The target was an N-terminal domain-containing protein from Gammaproteobacteria, and the sequence used may represent just one domain of it.

Target sequence: MCNINAVTQSVYSAKNQELLDEHKQKFALSSEQWAGFRQWVEAGRKVKKGAKGCEIFMVCEKKVENEGKQEGDEDKKRQVVKSVYVFNKDHTEALEQSSQAH

The starting design was a 91-residue minibinder.

Starting sequence: QSIELLYLVLDLILDLLEDEYGKEDRRFIRRIRRIVRKIKRAKNYEELAYFAAQLREFKEEGYDSELIRAMVNEVEFYFLEENEEYYFYYN

Here is the predicted structure of the unmutated complex.
């Protein structure tokens, strides 16, 4: 039910939860932890051969750095939705060169 | 985020692509390797974006691979973060 990003510890949105739960059932995965390729590498893990990623939708916030924004009008919400692939922890393994396993 | 991390990630994805396609289409894998080498030699994010666009074109050739899309995502996230234009959420 509660899928999370393994690196940021954020709980995925309801829409992404549906996508992740469907993927878990399709591939008989059990972990609630997911991350992108880079994030898994940052966590000392790599995606295994044969793994299938799940496409989800990530909200990116575009930084606003001009002047001229009115005070009541400043929303930092130039949001962009991008798709990304995330991989379940069950589809990862420890990196061989990691000496700082935590 | 470091560029060395990006290069490692690209190499890991390439290894997975080779495992999936390598015995059936060596030319496809060679083409992707060449693009990855160019990414590693790129001097600015415009070159990175150009090579990421070359990776996206494989879908039009019939190679609709999640691994290629993951590779493109990793390059694009790197240059967006490096430019400080976006703050990313995994939500």
């Amino acid at each position: 039910m509660c899928n999370i990003n393994a690196v940021t510890q954020s709980v995925y949105s309801a829409k992404n939860q549906e996508l992740l739960d469907e993927h878990k059932q399709k591939f008989a995965l059990s972990s609630e932890q997911w991350a992108g390729f880079r994030q898994w590498v940052e966590a000392g893990r790599k995606v295994k051969k044969g793994a299938k990623g799940c496409e989800i939708f990530m909200v990116c916030e575009k930084k606003v750095e001009n002047e001229g924004k009115q005070e009541g009008d400043e929303d930092k919400k130039r949001q962009v939705v991008k798709s990304v692939y995330v991989f379940n922890k069950d589809h990862t393994e420890a990196l061989e060169q990691s000496s700082q396993a935590h | 985020q470091s560029i060395e991390l990006l290069y490692l990630v690209l190499d890991l994805i390439l290894d997975l692509l080779e495992d999936e396609y390598g015995k059936e289409d060596r030319r496809f894998i060679r083409r992707i390797r060449r693009i990855v080498r160019k990414i590693k030699r790129a001097k600015n994010y415009e070159e990175l974006a150009y090579f990421a666009a070359q990776l996206r074109e494989f879908k039009e050739e019939g190679y609709d691979s999640e691994l290629i899309r993951a590779m493109v995502n990793e390059v694009e996230f790197y240059f967006l973060e490096e430019n400080e234009e976006y703050y990313f959420y995994y939500n």

The site on the target included a helix bearing F37, R38, V41 and E42, and strands bearing M58 to K63 and V80 to Y85. The binder met it with helices 1 and 4 and a C-terminal tail containing a short strand. Every structure and every effect on binding described here was a computer prediction, not a measurement.

Each mutant was made from the best design so far, called the template, and compared with it. All substitutions were in the binder.

## Mutant 1: E85Q

With E85Q, the complex was predicted to be about as stable as before. E85, in the loop before the binder's strand, had formed a backbone hydrogen bond with target K63, whereas Q85 only grazed E61 and K63. Neither that bond nor the charge seemed essential, and the starting design remained the template.

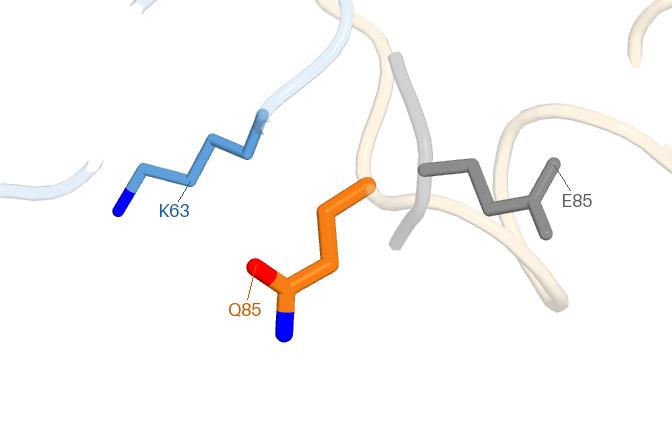
E85Q beside target K63, with the old side chain in gray, the new one in orange and target residues in blue. Each close-up shows one of several predicted models, with close polar atoms joined by dashes; only those that persist from model to model count as bonds in the text.

## Mutant 2: E74K

The predicted binding outlook for E74K was strongly negative. E74, on helix 4, had rested against target F37 and R38 and hydrogen-bonded to the R38 backbone. With lysine there, the binder could not be placed reliably on the target. Repulsion from R38 was a plausible cause, and E74 was retained.

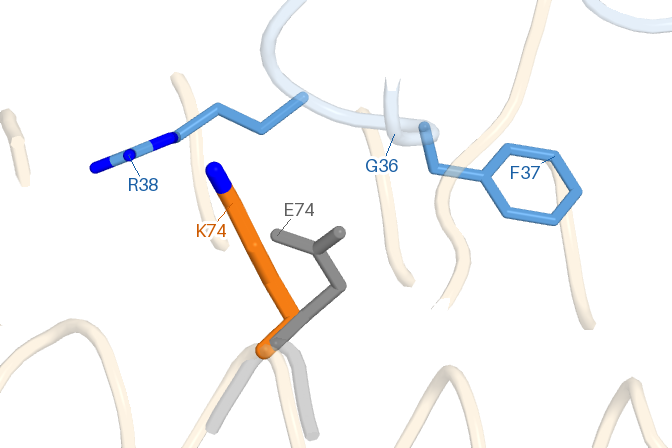
E74K laid onto the earlier design's pose, with target G36, F37 and R38.

## Mutant 3: L80E

The complex bearing L80E was predicted to be tighter than with the template. L80, on helix 4, had leaned on target K82, and E80 formed a salt bridge with it instead. A charged partner probably suited this lysine better than a hydrocarbon did. In the tail, binder F88 also shifted from target C60 to E61, gaining a backbone hydrogen bond. This mutant became the template.

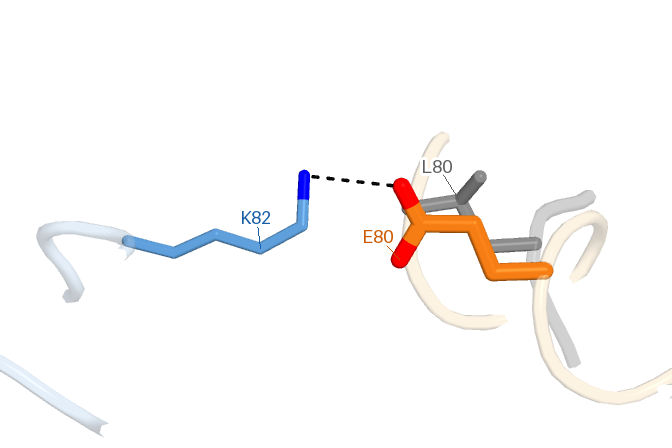
L80E beside target K82.

## Mutant 4: N73W

Swapping in N73W left predicted binding about the same. N73, on helix 4, had hydrogen-bonded to the backbone of target S83 and touched V84. Tryptophan gave up the bond but lay against M58 and V84, while binder F77 lost its contact with V84. Gains and losses apparently cancelled, and the template stood.

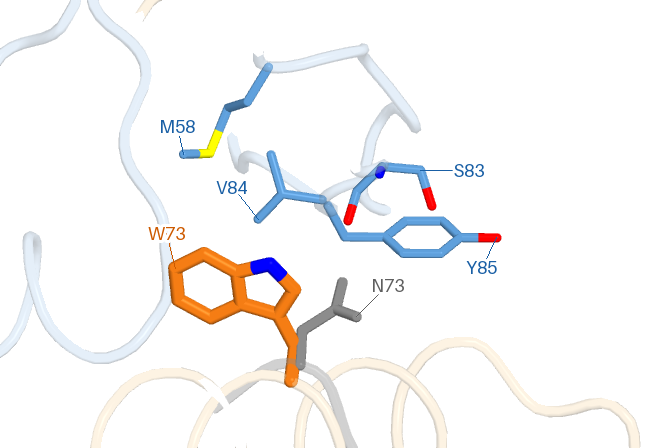
N73W with target M58, S83, V84 and Y85.

## Mutant 5: E74Q/Y89T

Once the binder acquired E74Q/Y89T, the modelled complex was less stable. Q74 lost the glutamate's hydrogen bond to the backbone of target R38 and hardly reached F37 or R38. In the tail, Y89 had covered target M58 and C60, but the smaller threonine met only C60. Either loss could have been responsible, and both substitutions were dropped.

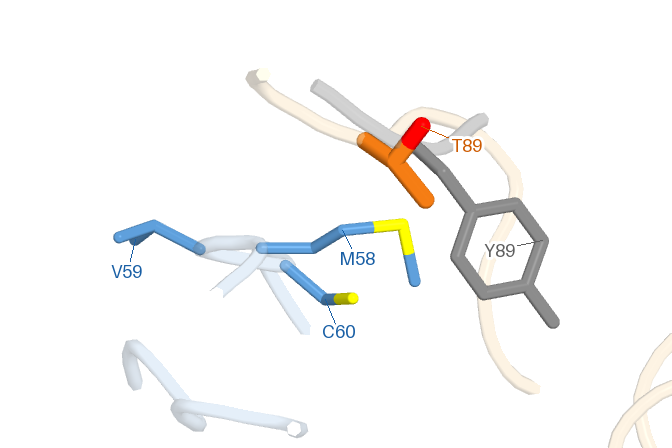
Y89T with target M58, V59 and C60.

## Mutant 6: L5S

For L5S, the computed outlook for binding was negative. L5, on helix 1, had nestled against target R38, V41 and E42, while serine only brushed R38. Binder Q1 gained a hydrogen bond to R38, but this apparently could not replace the leucine's nonpolar bulk. Some tail contacts were also lost. L5 stayed.

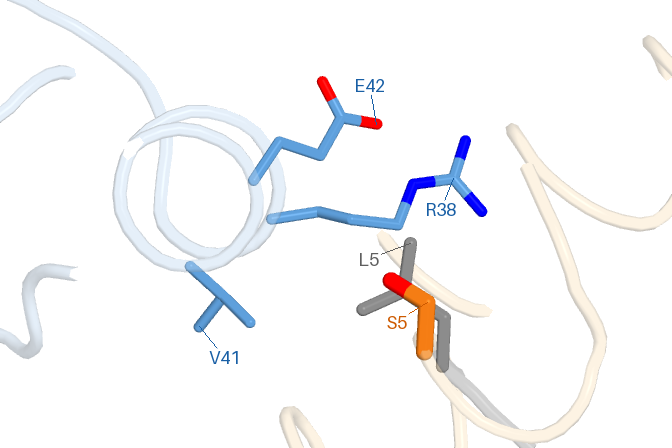
L5S with target R38, V41 and E42.

## Mutant 7: Y90F

The Y90F complex was predicted to differ little from the template's. Phenylalanine kept this tail position's backbone hydrogen bond and packing with target V59, losing only the contact with E61. The tyrosine hydroxyl therefore seemed dispensable. The template was unchanged.

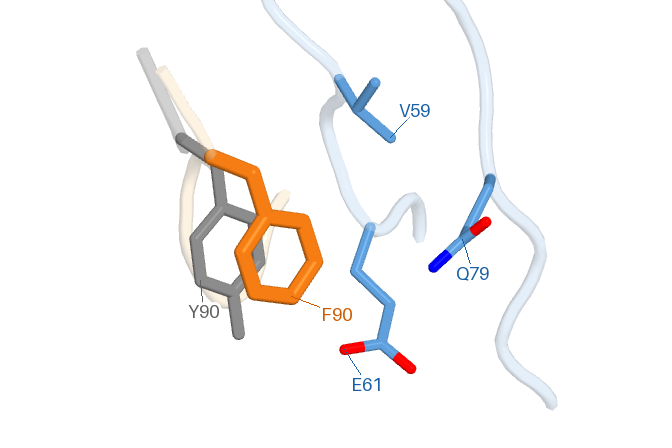
Y90F with target V59, E61 and Q79.

## Mutant 8: N73Q/Y87I

Introducing N73Q/Y87I made the design a stronger binder in the prediction. N73 had hydrogen-bonded to the backbone of target S83, and the longer glutamine also reached the S83 side chain and the Y85 backbone. In the binder's strand, I87 preserved the tyrosine's backbone bond to target E61 and its packing on K63, and added packing on E61. Isoleucine generally favors strands, which may have helped. Neither substitution was tested alone, so the gain belonged to the pair, and both entered the template.

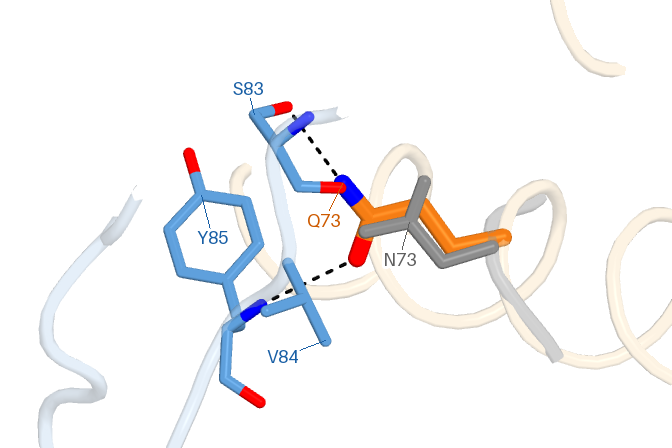
N73Q with target S83, V84 and Y85.

## Mutant 9: E20R/I87F

With E20R/I87F, the complex was expected to be less stable. E20, on helix 1, had scarcely met target K52. R20 hydrogen-bonded to the backbone of target A51 but brought its positive charge close to K52. F87 lost the isoleucine's backbone bond to target E61 and its packing on K63, and binder Q73 lost some hydrogen bonds. Repulsion, disturbed strand pairing or both could explain the decline, and the pair was discarded.

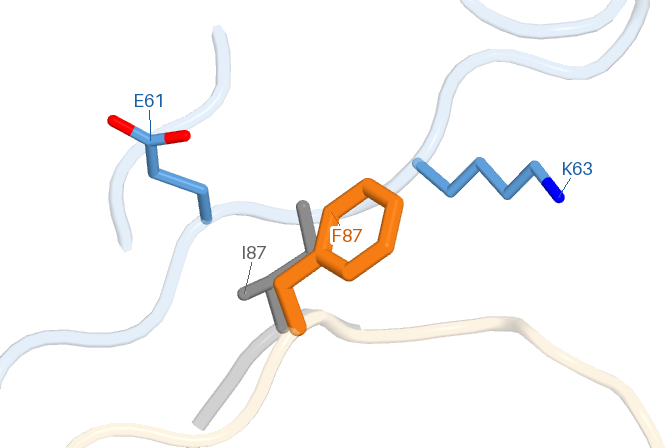
I87F with target E61 and K63.

## Mutant 10: Y86K

The binding forecast for Y86K was unfavorable. Y86, in the binder's strand, had lain against target K62, V80 and K82, but lysine found no lasting partner. Binder F77 also lost contact with target M58 and K82. A positive charge was probably unwelcome between the target's lysines, and Y86 was kept.

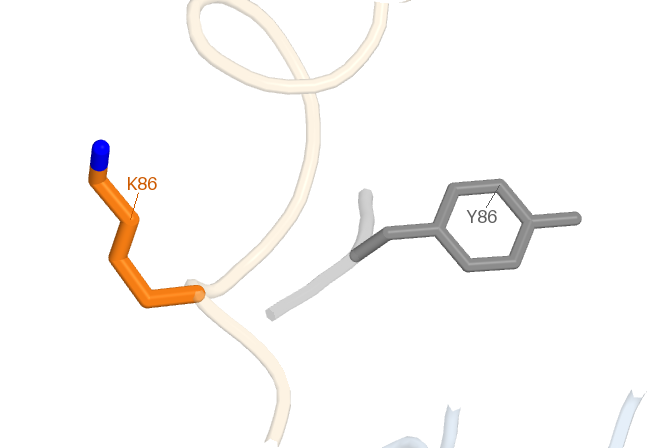
Y86K with the old binder laid onto the new pose, where no target residue was close enough to draw.

## Mutant 11: Y89H

The complex carrying Y89H was computed to be about as tight as the template's. Y89 had both packed against and hydrogen-bonded to target E61, and histidine kept only the packing. That bond appeared to add little, and the template stood.

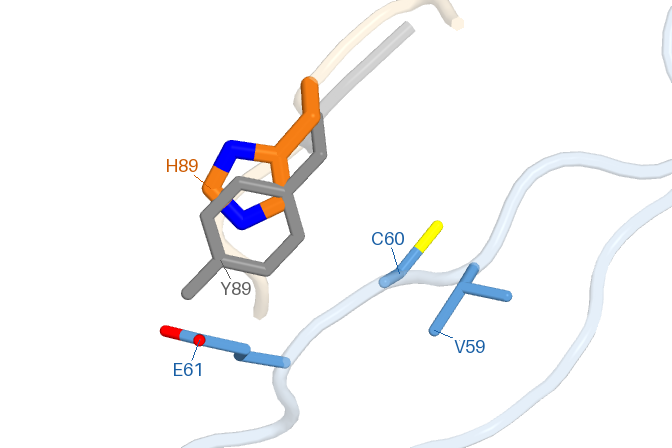
Y89H with target V59, C60 and E61.

## Mutant 12: A70V

Swapping in A70V yielded a stronger predicted binder. A70, on helix 4, had touched only target F37, whereas valine reached F37, Y85 and F87. Its extra methyl groups probably filled spare room among these aromatic rings. Nearby, binder L12 gained contact with target F37 as L67 lost it, and E74 regained its hydrogen bond to the R38 backbone. A70V was carried into the template.

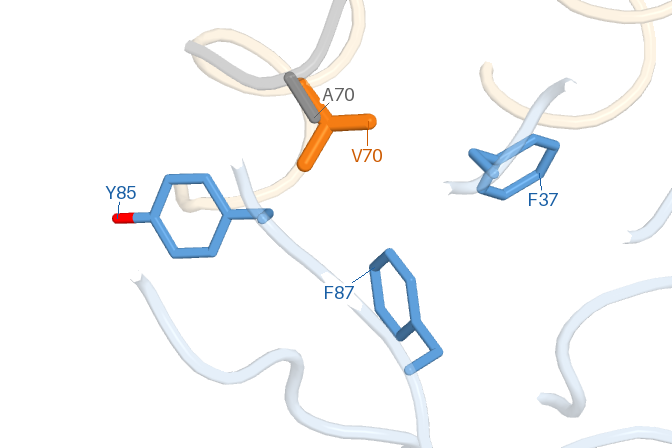
A70V with target F37, Y85 and F87.

## Mutant 13: Q73V

Given Q73V, the complex was predicted to lose stability. Glutamine had hydrogen-bonded to target S83 and Y85 and packed on V84, but valine made only glancing contact with S83 and V84. Since tryptophan had earlier matched asparagine here, the position seemed to need either hydrogen bonds or enough bulk to reach the target's strands. Valine offered neither, and Q73 remained.

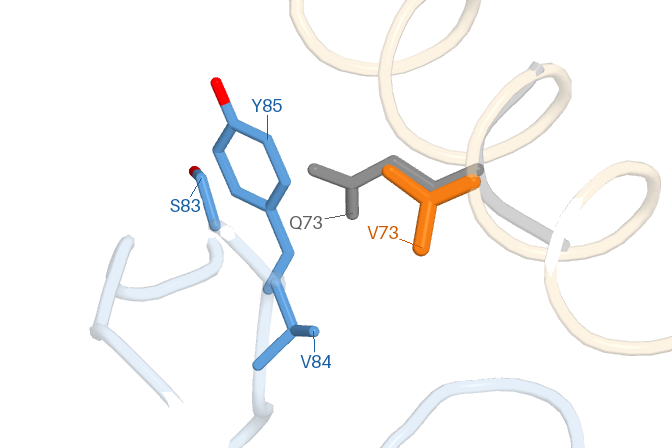
Q73V with target S83, V84 and Y85.

## Mutant 14: Y89H

The computed outlook for Y89H, now on the template containing V70, was neutral. Histidine again kept the packing against target E61 without the tyrosine's hydrogen bond. This agreed with the earlier result, and Y89 stayed.

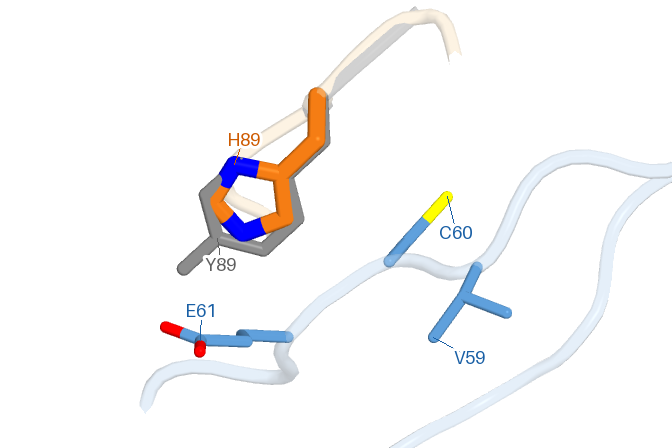
Y89H with target V59, C60 and E61.

## Mutant 15: Y86Q

The Y86Q complex was modelled as roughly equal to the template's in strength. Glutamine lost the tyrosine's packing on target V80 and K82, but still touched K62 and hydrogen-bonded to K82. An aromatic ring was apparently not required here. The template did not change.

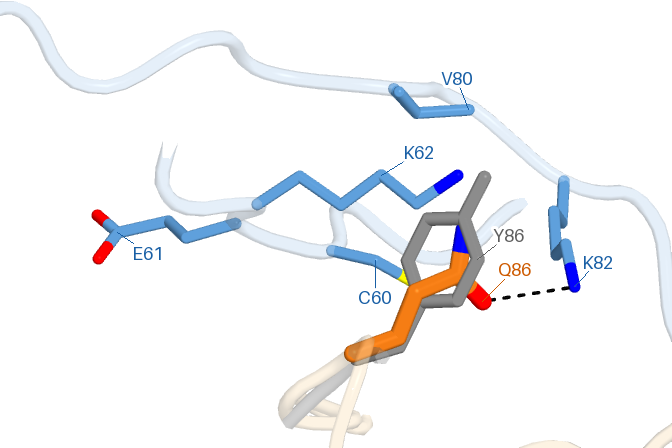
Y86Q with target C60, E61, K62, V80 and K82.

## Mutant 16: Y86N

Introducing Y86N left an about equally good binder, as predicted. Asparagine gave up the tyrosine's packing and only skimmed target E61, K62 and K82, while binder Y89 and N91 gained hydrogen bonds to target V59 and S13. Tolerance of both amides suggested that Y86K had suffered from its charge more than from losing the ring. Y86 was retained.

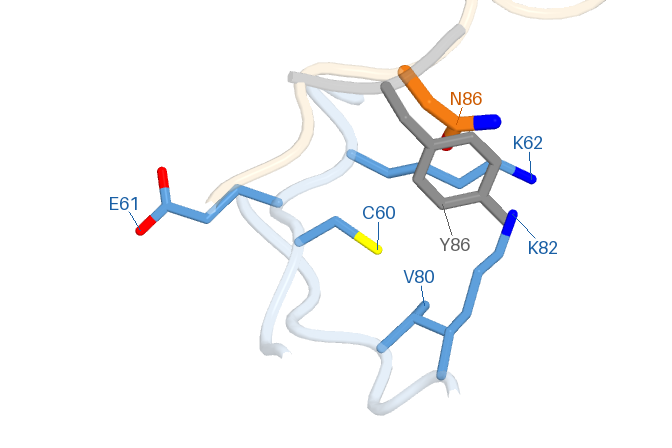
Y86N with target C60, E61, K62, V80 and K82.

## Mutant 17: L5F

With L5F, the complex was expected to be about as stable as before. Phenylalanine covered target R38, V41 and E42, just as leucine had. Together with L5S, this suggested that the position needed a sizeable nonpolar side chain but gained nothing from a larger one. The template kept L5.

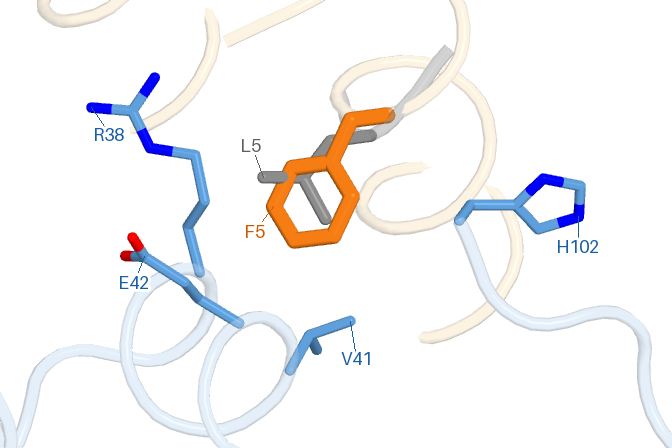
L5F with target R38, V41, E42 and H102.

## Mutant 18: E85N/I87Y

The binding forecast for E85N/I87Y was neutral. N85 lost the glutamate's backbone bond to target K63. Y87 kept the backbone bond to target E61, and its packing moved from K63 to E61. Restoring tyrosine at little apparent cost hinted that Q73 had mattered more in mutant 8, though the accompanying E85N left this uncertain. Neither substitution was adopted.

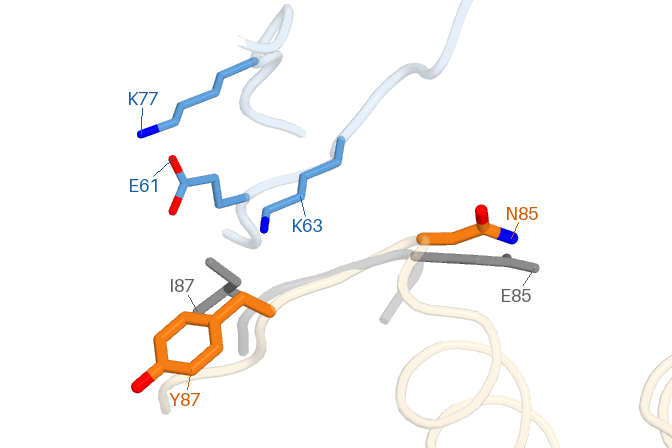
E85N/I87Y with target E61, K63 and K77.

## What the predictions favored

The best design was mutant 12, carrying A70V/N73Q/L80E/Y87I. Its interface was modelled with confidence, and its predicted binding was far better than that of the starting design.

Final sequence: QSIELLYLVLDLILDLLEDEYGKEDRRFIRRIRRIVRKIKRAKNYEELAYFAAQLREFKEEGYDSELIRVMVQEVEFYFEEENEEYIFYYN

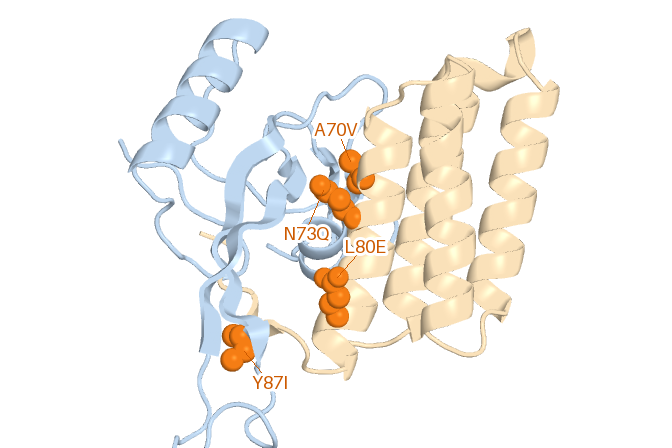
The final complex, with the target in pale blue, the binder in pale orange and side chains that differ from the start as orange spheres.

The predictions favored nonpolar cover for the target's helix and neighboring aromatic rings: leucine or phenylalanine at binder position 5, and valine at 70 against target F37, Y85 and F87. Binder V9, L12, I13 and L16 also covered target F37, although they were never varied. On helix 4, glutamine at 73 suited the edge of the target's strand, and glutamates at 74 and 80 paired with target R38 and K82.

The binder's tail ran along target E61 and K63, with a backbone bond from position 87 to E61, and accepted several conservative or neutral polar replacements at 85, 86, 89 and 90. The predictions argued against short side chains that lost contact, such as serine at 5 or valine at 73, and against positive charge facing the target's arginine and lysines, at 86 and above all at 74.